Interviewer: What is the target, and where does the binder sit?

Designer: It is a MogA/MoaB family molybdenum cofactor biosynthesis protein from Methanobrevibacter sp. The site is a mostly helical surface where acidic residues mix with hydrophobic ones. Every structure and binding outcome discussed here is computed, not measured.

Interviewer: The target sequence is: MKSETAEEHKKESSNDILCGIITLSDSRKSEKLDLSGKYMAEEIETRYTLKSKSLIPDEPEDLINAIEDMISQEIDVILTNGGTGLDTRDITVETVESLFEKRIEGFGELFRAKSFEEIGSAALLSRATAGIYKKTIIFSMPGSPNAVKTALSLIIDELPHFVHHVKK

The starting minibinder, of 81 residues, is: SLDELEEEVFLLYLKLYIPINEIGNEGDKIIKENEGKETEEVKLAKEIKFKATEAKKELKAIYLEAIKAIEEEKREEEAKQ

Predicted complex (target, then binder):
């Protein structure tokens, strides 16, 4: 099989991808209080198209509905923050993993490895996950601004490449 | 453990909720794509959406009763210590 070079592959991948952001929080009641969502939006908008941004409570039904709505808008990549802790109200990881047709195991692994460099063994409790649902890529990460910065540093430049592989 | 049971019940709830929600979403898609055209297909899609919505409500009620029972048992176990 002829392997595409990295530059040929990136030339075939459109930087014209559509992104969506979902913040899950019972406490962040407005966009003013959603510093992590704001940071995500700023980073996405410098490179890609942010088509939808939602702030929802920590409810699995609301998360599922927000994801389906974004898929109906032909969004290619969904980024979620919040709801990934270990409390009973933290439902994001279980919810998105129940939707995934295929999991991208490496994202959570790299997120924890990079978090370990920043916060040491506390990273063992950090949950992040990624997967594919209805040809849409979903990345879910913790809600703190530092966690979002860490997660985005791993993926932001490669999103067109990931979308290309999912859509083929 | 009761914590493991609670998680398993939640995961089962999600496994049942997601397909029912998808059925409702297919009804919505038909309504949107055919609004102003064939009324019988749209009428059936609206009925399917309604039934899916009712099924989700019933499922949630069953789930919440199950969770309540598990949480009550956890409190009783804590009281014995």
């Amino acid at each position: 099989m002829k392997s595409e070079t990295a530059e040929e592959h990136k030339k075939e991948s459109s930087n014209d991808i559509l992104c969506g952001i979902i913040t899950l929080s019972d406490s962040r009641k407005s966009e003013k209080l959603d510093l992590s969502g704001k940071y995500m939006a700023e980073e996405i908008e410098t490179r890609y198209t942010l088509k939808s941004k939602s702030l929802i409570p920590d409810e699995p039904e609301d998360l599922i509905n927000a994801i389906e709505d974004m898929i109906s808008q032909e969004i290619d990549v969904i980024l979620t923050n919040g709801g990934t802790g270990l409390d009973t109200r933290d439902i994001t990881v279980e919810t998105v993993e129940s939707l995934f047709e295929k999991r991208i195991e490496g994202f959570g692994e790299l997120f924890r490895a990079k978090s370990f460099e920043e916060i040491g063994s506390a990273a063992l409790l950090s949950r992040a996950t990624a997967g594919i649902y209805k040809k849409t890529i979903i990345f879910s990460m913790p809600g703190s601004p530092n966690a979002v910065k860490t997660a985005l540093s791993l993926i932001i430049d490669e999103l067109p490449h990931f979308v290309h592989h999912v859509k083929k | 453990s009761l914590d493991e049971l609670e998680e398993e019940v939640f995961l089962l709830y999600l496994k049942l909720y997601i397909p029912i929600n998808e059925i409702g979403n297919e009804g919505d898609k038909i309504i949107k794509e055919n609004e102003g055209k064939e009324t019988e297909e749209v009428k059936l899609a609206k009925e399917i959406k309604f039934k899916a919505t009712e099924a989700k409500k019933e499922l949630k009620a069953i789930y919440l009763e199950a969770i309540k029972a598990i949480e009550e048992e956890k409190r009783e176990e804590e009281a014995k210590q």

How do they meet?

Designer: Mostly through the binder's first helix. Its Phe10 rests against target Pro60, Ile91 and Glu94, Leu11 against Glu94, and Leu14 against Ser98. Binder Tyr13 hydrogen-bonds to target Glu61, Tyr17 lies on Glu61 and Ile64, and Ile18 covers Ile64, Ser98 and Leu99.

Binder Glu22 and, from the second helix, Lys60 form salt bridges with target Lys134 and Glu61, respectively. Binder Glu7 and Glu22 also sit near like charges, target Glu94 and Glu68. Each design is built on and compared with the best so far, the reference.

Interviewer: What happens with F10T and N21R?

Designer: Predicted affinity falls sharply, and the binder has no reliable placement. Binder Asn21 only grazes the target in the reference, whereas Phe10 covers a hydrophobic patch. Small, polar threonine probably covers it poorly, though the arginine may contribute.

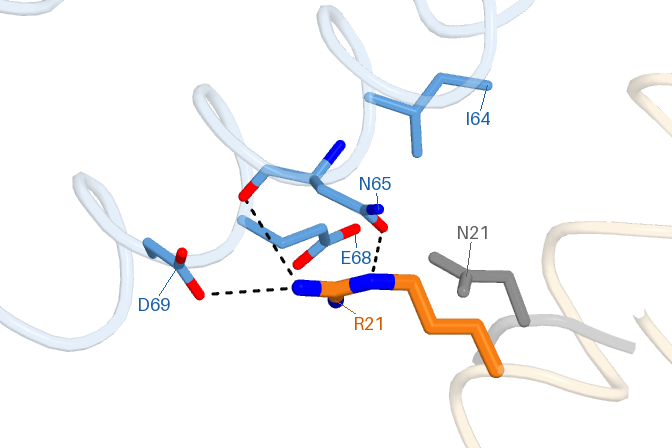
N21R beside target Ile64, Asn65, Glu68 and Asp69, with the old side chain gray, the new one orange and target residues blue. Dashes in these pictures mark polar contacts in a single prediction; the text counts only contacts that most of the models share.

Interviewer: And F10W, Y13I and L14R?

Designer: They are expected to hurt badly, and the binding mode becomes uncertain. Isoleucine cannot keep Tyr13's hydrogen bond to target Glu61, while tryptophan and arginine add bulk where the binder already fits closely. Any of them could be responsible.

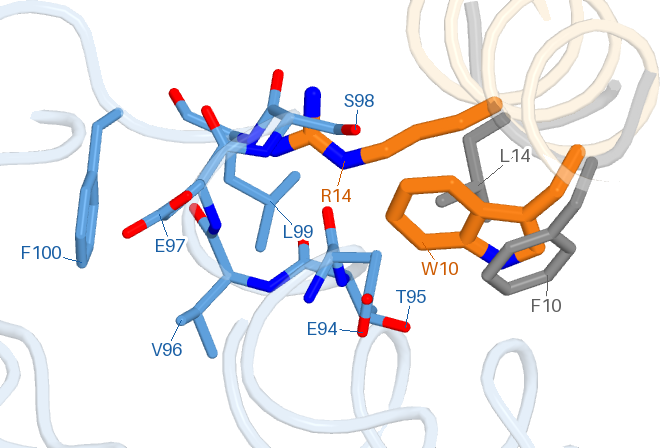
F10W and L14R overlaid on the reference pose, with target residues Glu94 through Phe100.

Interviewer: How about E7D, Y17W and E22M?

Designer: Computed binding goes far down, leaving no trustworthy contacts to read. Aspartate keeps the negative charge near target Glu94, methionine cannot form the salt bridge with Lys134, and tryptophan may fit poorly against Glu61 and Ile64.

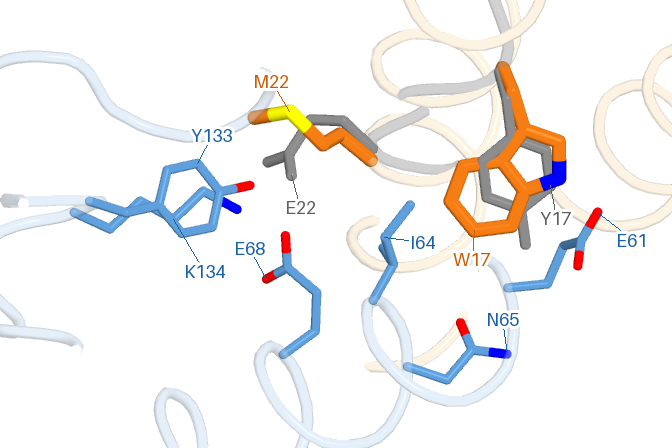
Y17W and E22M overlaid on the reference pose, near target Glu61, Ile64, Glu68 and Lys134.

Interviewer: What do E4Q, L16I and K43Q do?

Designer: Predicted binding is improved, and this becomes the reference. Binder positions 4 and 16 lie in the first helix and 43 in the second. None touches the target consistently, before or after, so the contacts do not explain the gain.

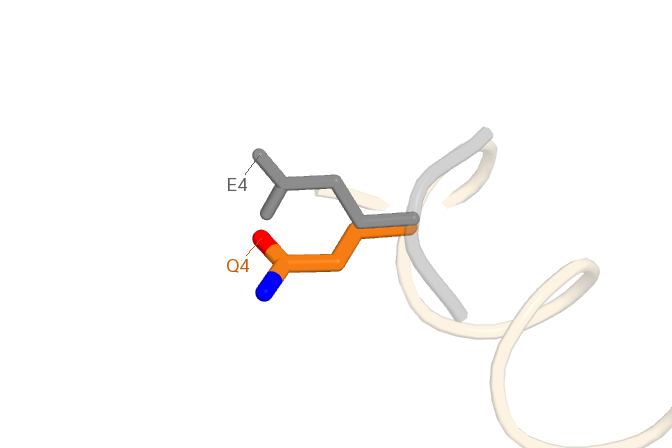
E4Q, with no target residue near enough to be drawn.

Interviewer: What about Y13W with Y17K?

Designer: Predicted binding is greatly reduced, and no convincing complex emerges. Both binder tyrosines lie against target Glu61. Lysine might seem suited to that acidic neighbor, but it gives up the ring covering target Ile64, and tryptophan lacks Tyr13's hydroxyl.

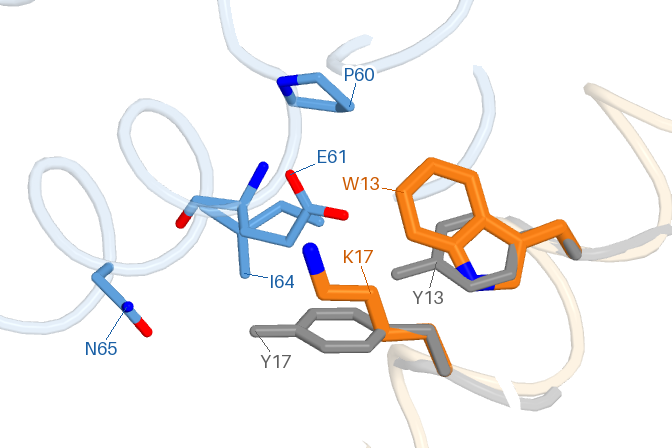
Y13W and Y17K overlaid on the reference pose, with target Pro60, Glu61, Ile64 and Asn65.

Interviewer: How do E7I, L11A and E22D fare?

Designer: They are predicted to diminish binding severely, with the binder's position unresolved. Isoleucine removes a like charge near target Glu94, but alanine strips away the leucine packing there. Aspartate keeps its charge yet may be too short to reach target Lys134.

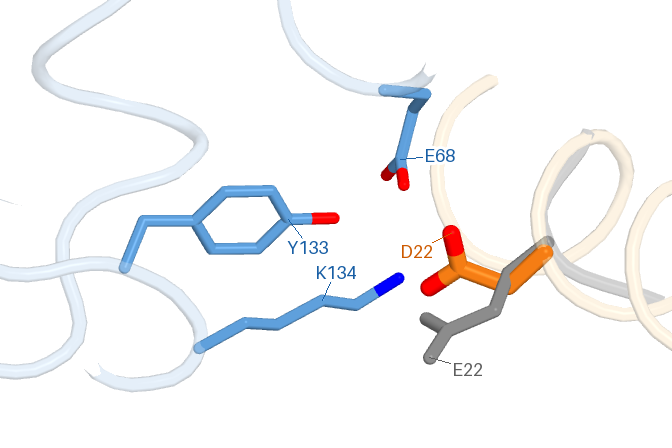
E22D overlaid on the reference pose, with target Glu68, Tyr133 and Lys134.

Interviewer: And L14F alone?

Designer: Predicted affinity falls steeply. Binder Leu14 sits against target Ser98 in the middle of the contact face, and this mutation alone leaves the binder without a dependable placement. Phenylalanine is also hydrophobic, so its larger, rigid shape is the likely problem.

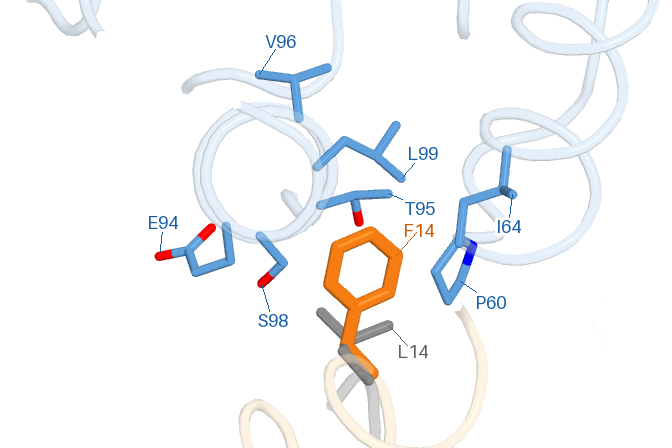
L14F overlaid on the reference pose, near target Pro60, Ile64, Glu94, Thr95 and Ser98.

Interviewer: What follows from F10I, L11A and K60A?

Designer: Computed binding goes down a long way, and the arrangement is uncertain. All three side chains shrink, which plausibly thins the packing on target Pro60, Ile91 and Glu94 while removing the salt bridge to Glu61. Their shares cannot be separated.

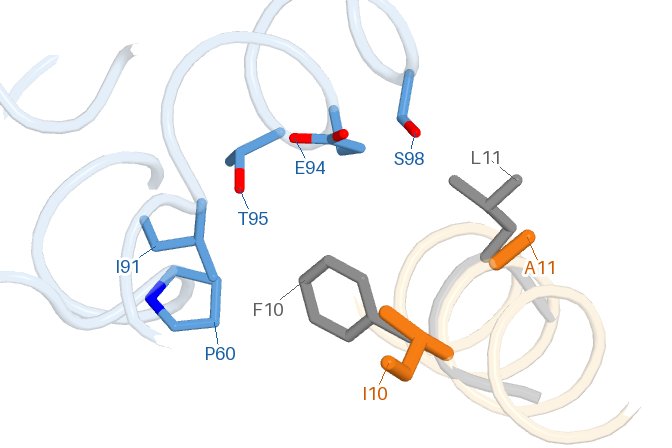
F10I and L11A overlaid on the reference pose, with target Pro60, Ile91, Glu94, Thr95 and Ser98.

Interviewer: What about L11Q and E22I?

Designer: They are expected to hurt. Binder Gln11 only brushes target Glu94 and Ser98, where leucine rests against Glu94. Binder Ile22 loses the salt bridge to target Lys134 and scarcely reaches Tyr133. Neither seems to replace what it removes.

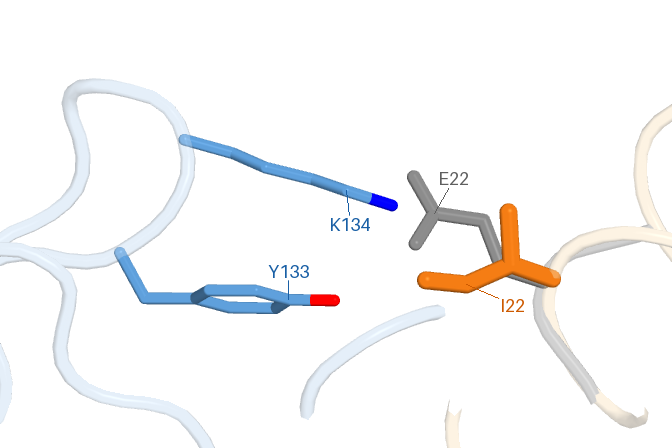
E22I with target Tyr133 and Lys134.

Interviewer: And L14N, Y17F and I18E?

Designer: Predicted binding is heavily reduced, with no clear docking position. Two central hydrophobic residues turn polar, and Tyr17 loses its hydroxyl. Burying glutamate against target Ile64 and Leu99 would probably be costly, because a charge prefers water.

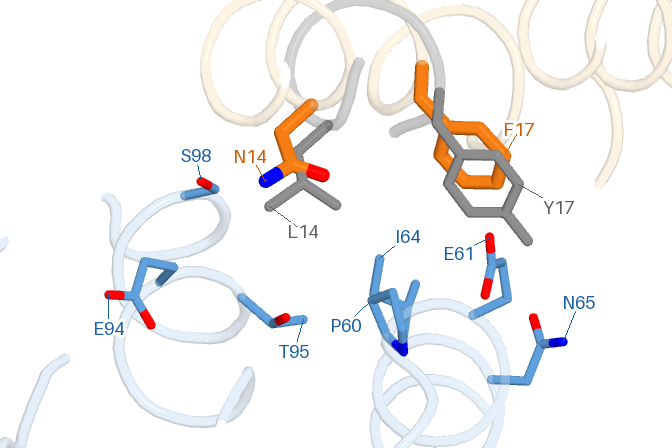
L14N and Y17F overlaid on the reference pose, near target Pro60, Glu61, Ile64, Asn65 and Ser98.

Interviewer: What do E7Q and N25V bring?

Designer: Predicted affinity rises, and both join the reference. Binder Gln7 replaces a like-charge pairing with a hydrogen bond to target Glu94. Farther along the helix, Val25 settles against target Glu68, which asparagine hardly reaches. Either or both could account for the gain.

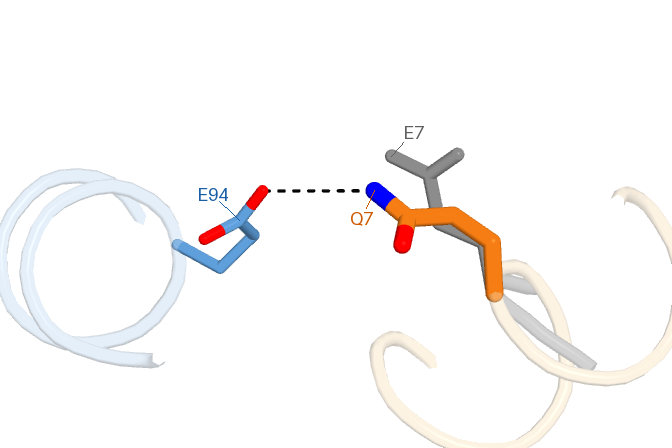
E7Q with target Glu94.

Interviewer: How does L14N do by itself?

Designer: It is predicted to diminish binding greatly, and the complex is no longer well defined. In this reference, binder Leu14 lies against target Glu94 and Ser98. Asparagine is similar in size but polar. Together with the phenylalanine result, that suggests both shape and hydrophobicity matter here.

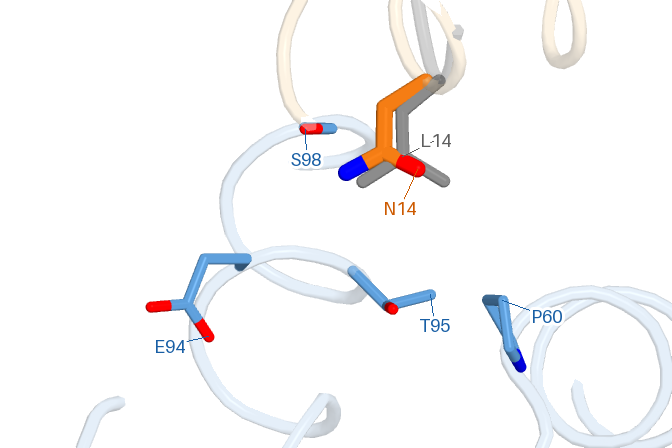
L14N overlaid on the reference pose, with target Pro60, Glu94, Thr95 and Ser98.

Interviewer: And I18R?

Designer: Computed binding goes down sharply. Binder Arg18 still touches target Ser98 and Leu99 and adds a hydrogen bond to the Ser98 backbone, while binder Lys60 gains packing on Glu61. However, position 18 loses target Ile64. The new bond apparently cannot pay for putting a charge on this hydrophobic patch.

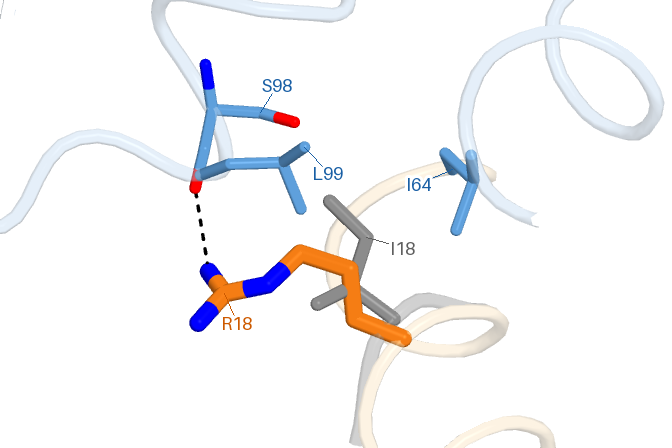
I18R with target Ile64, Ser98 and Leu99.

Interviewer: What happens with F10L and N21Y?

Designer: Predicted binding is reduced. Binder Leu10 keeps target Ile91 and Glu94 but loses Pro60. Binder Tyr21 lies against target Ile64 and Glu68 and hydrogen-bonds to Asn65, while Val25 loses its hold on Glu68. Binder Glu6 and Leu14 also gain contacts with target Thr88 and Thr95, respectively. The lost packing may outweigh these additions, but neither mutation is isolated.

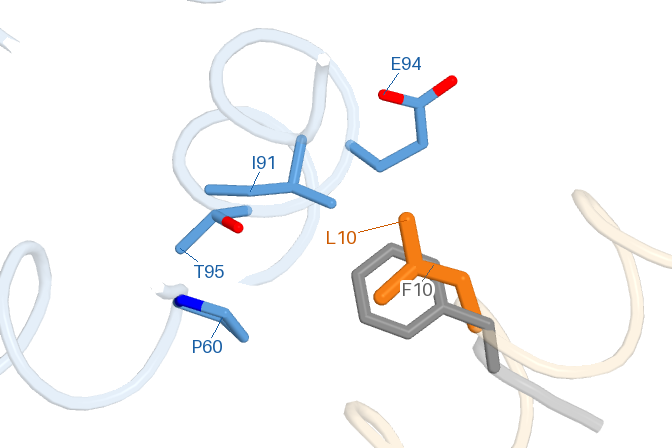
F10L with target Pro60, Ile91, Glu94 and Thr95.

Interviewer: What about V25R?

Designer: It is predicted to boost binding and enters the reference. Binder Arg25 keeps the packing on target Glu68, hydrogen-bonds to Asn65 and forms a salt bridge with Asp69. A long, positive side chain seems to suit this acidic edge. Binder Tyr17 and Asn21 also gain hydrogen bonds to target Asn65, and Leu14 now reaches Pro60.

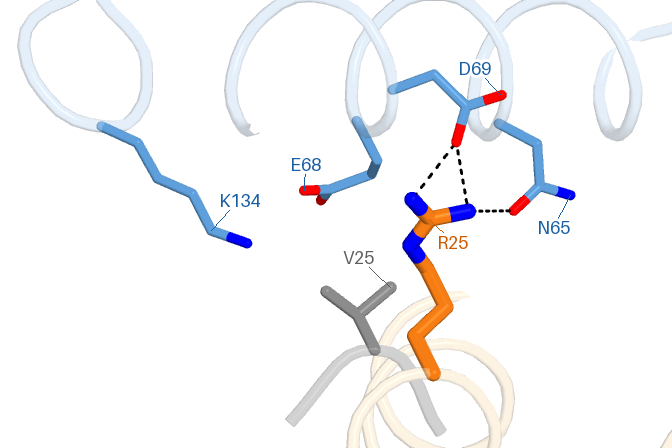
V25R with target Asn65, Glu68, Asp69 and Lys134.

Interviewer: How about F10M, E22I and K60E?

Designer: Predicted affinity falls drastically, and the binder cannot be placed with confidence. The mutations remove the partners of target Lys134 and Glu61, and binder Glu60 could repel the latter. Flexible methionine may also substitute poorly for Phe10's ring.

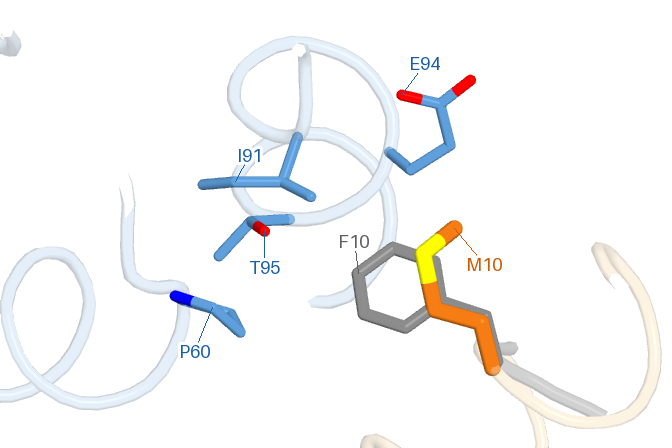
F10M overlaid on the reference pose, with target Pro60, Ile91, Glu94 and Thr95.

Interviewer: And E6L, R25T and K60R?

Designer: They are expected to hurt a great deal. Binder Arg60 keeps the bridge to target Glu61, and Leu6 gives up only a glancing contact with Thr88. Binder Thr25 loses target Asn65 and Asp69 and merely skims Glu68, and the contacts that Leu14, Tyr17 and Asn21 gain with Arg25 disappear. That points to R25T without proving it.

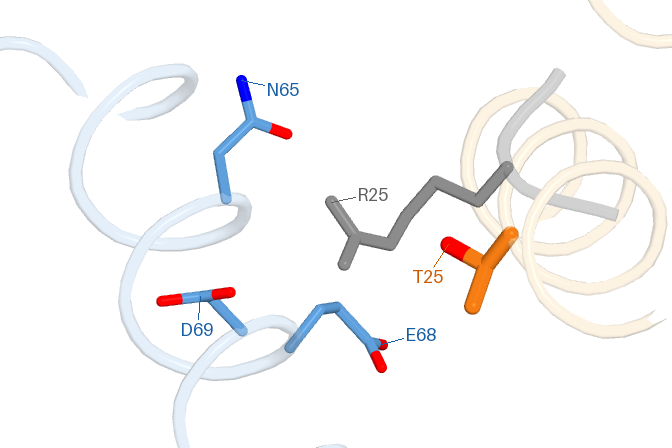
R25T with target Asn65, Glu68 and Asp69.

Interviewer: Which design is best overall?

Designer: The one carrying E4Q, E7Q, L16I, N25R and K43Q, whose predicted binding is greatly improved over the start, with a confidently modelled interface. Its sequence is: SLDQLEQEVFLLYLKIYIPINEIGREGDKIIKENEGKETEEVQLAKEIKFKATEAKKELKAIYLEAIKAIEEEKREEEAKQ

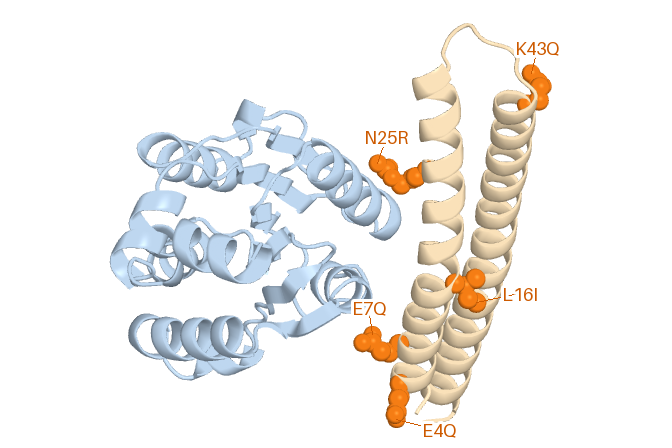
The final complex, with the target pale blue, the binder pale orange and side chains that differ from the start as orange spheres.

Interviewer: So what does this target want from a binder?

Designer: The predictions favor a helix with a closely fitted hydrophobic and aromatic face: Phe10, Leu11, Tyr13, Leu14, Tyr17 and Ile18. The evidence is clearest for leucine at 14 and isoleucine at 18, since the others change only in combination.

Around that face, they favor polar partners matched to the target: arginine at 25 for Asn65, Glu68 and Asp69, and probably a neutral amide at 7 for Glu94, glutamate at 22 for Lys134 and a positive charge at 60 for Glu61. They disfavor a bulky ring or polar group at 14, a charge at 18, and combinations that trim the central packing or give up the flanking salt bridges.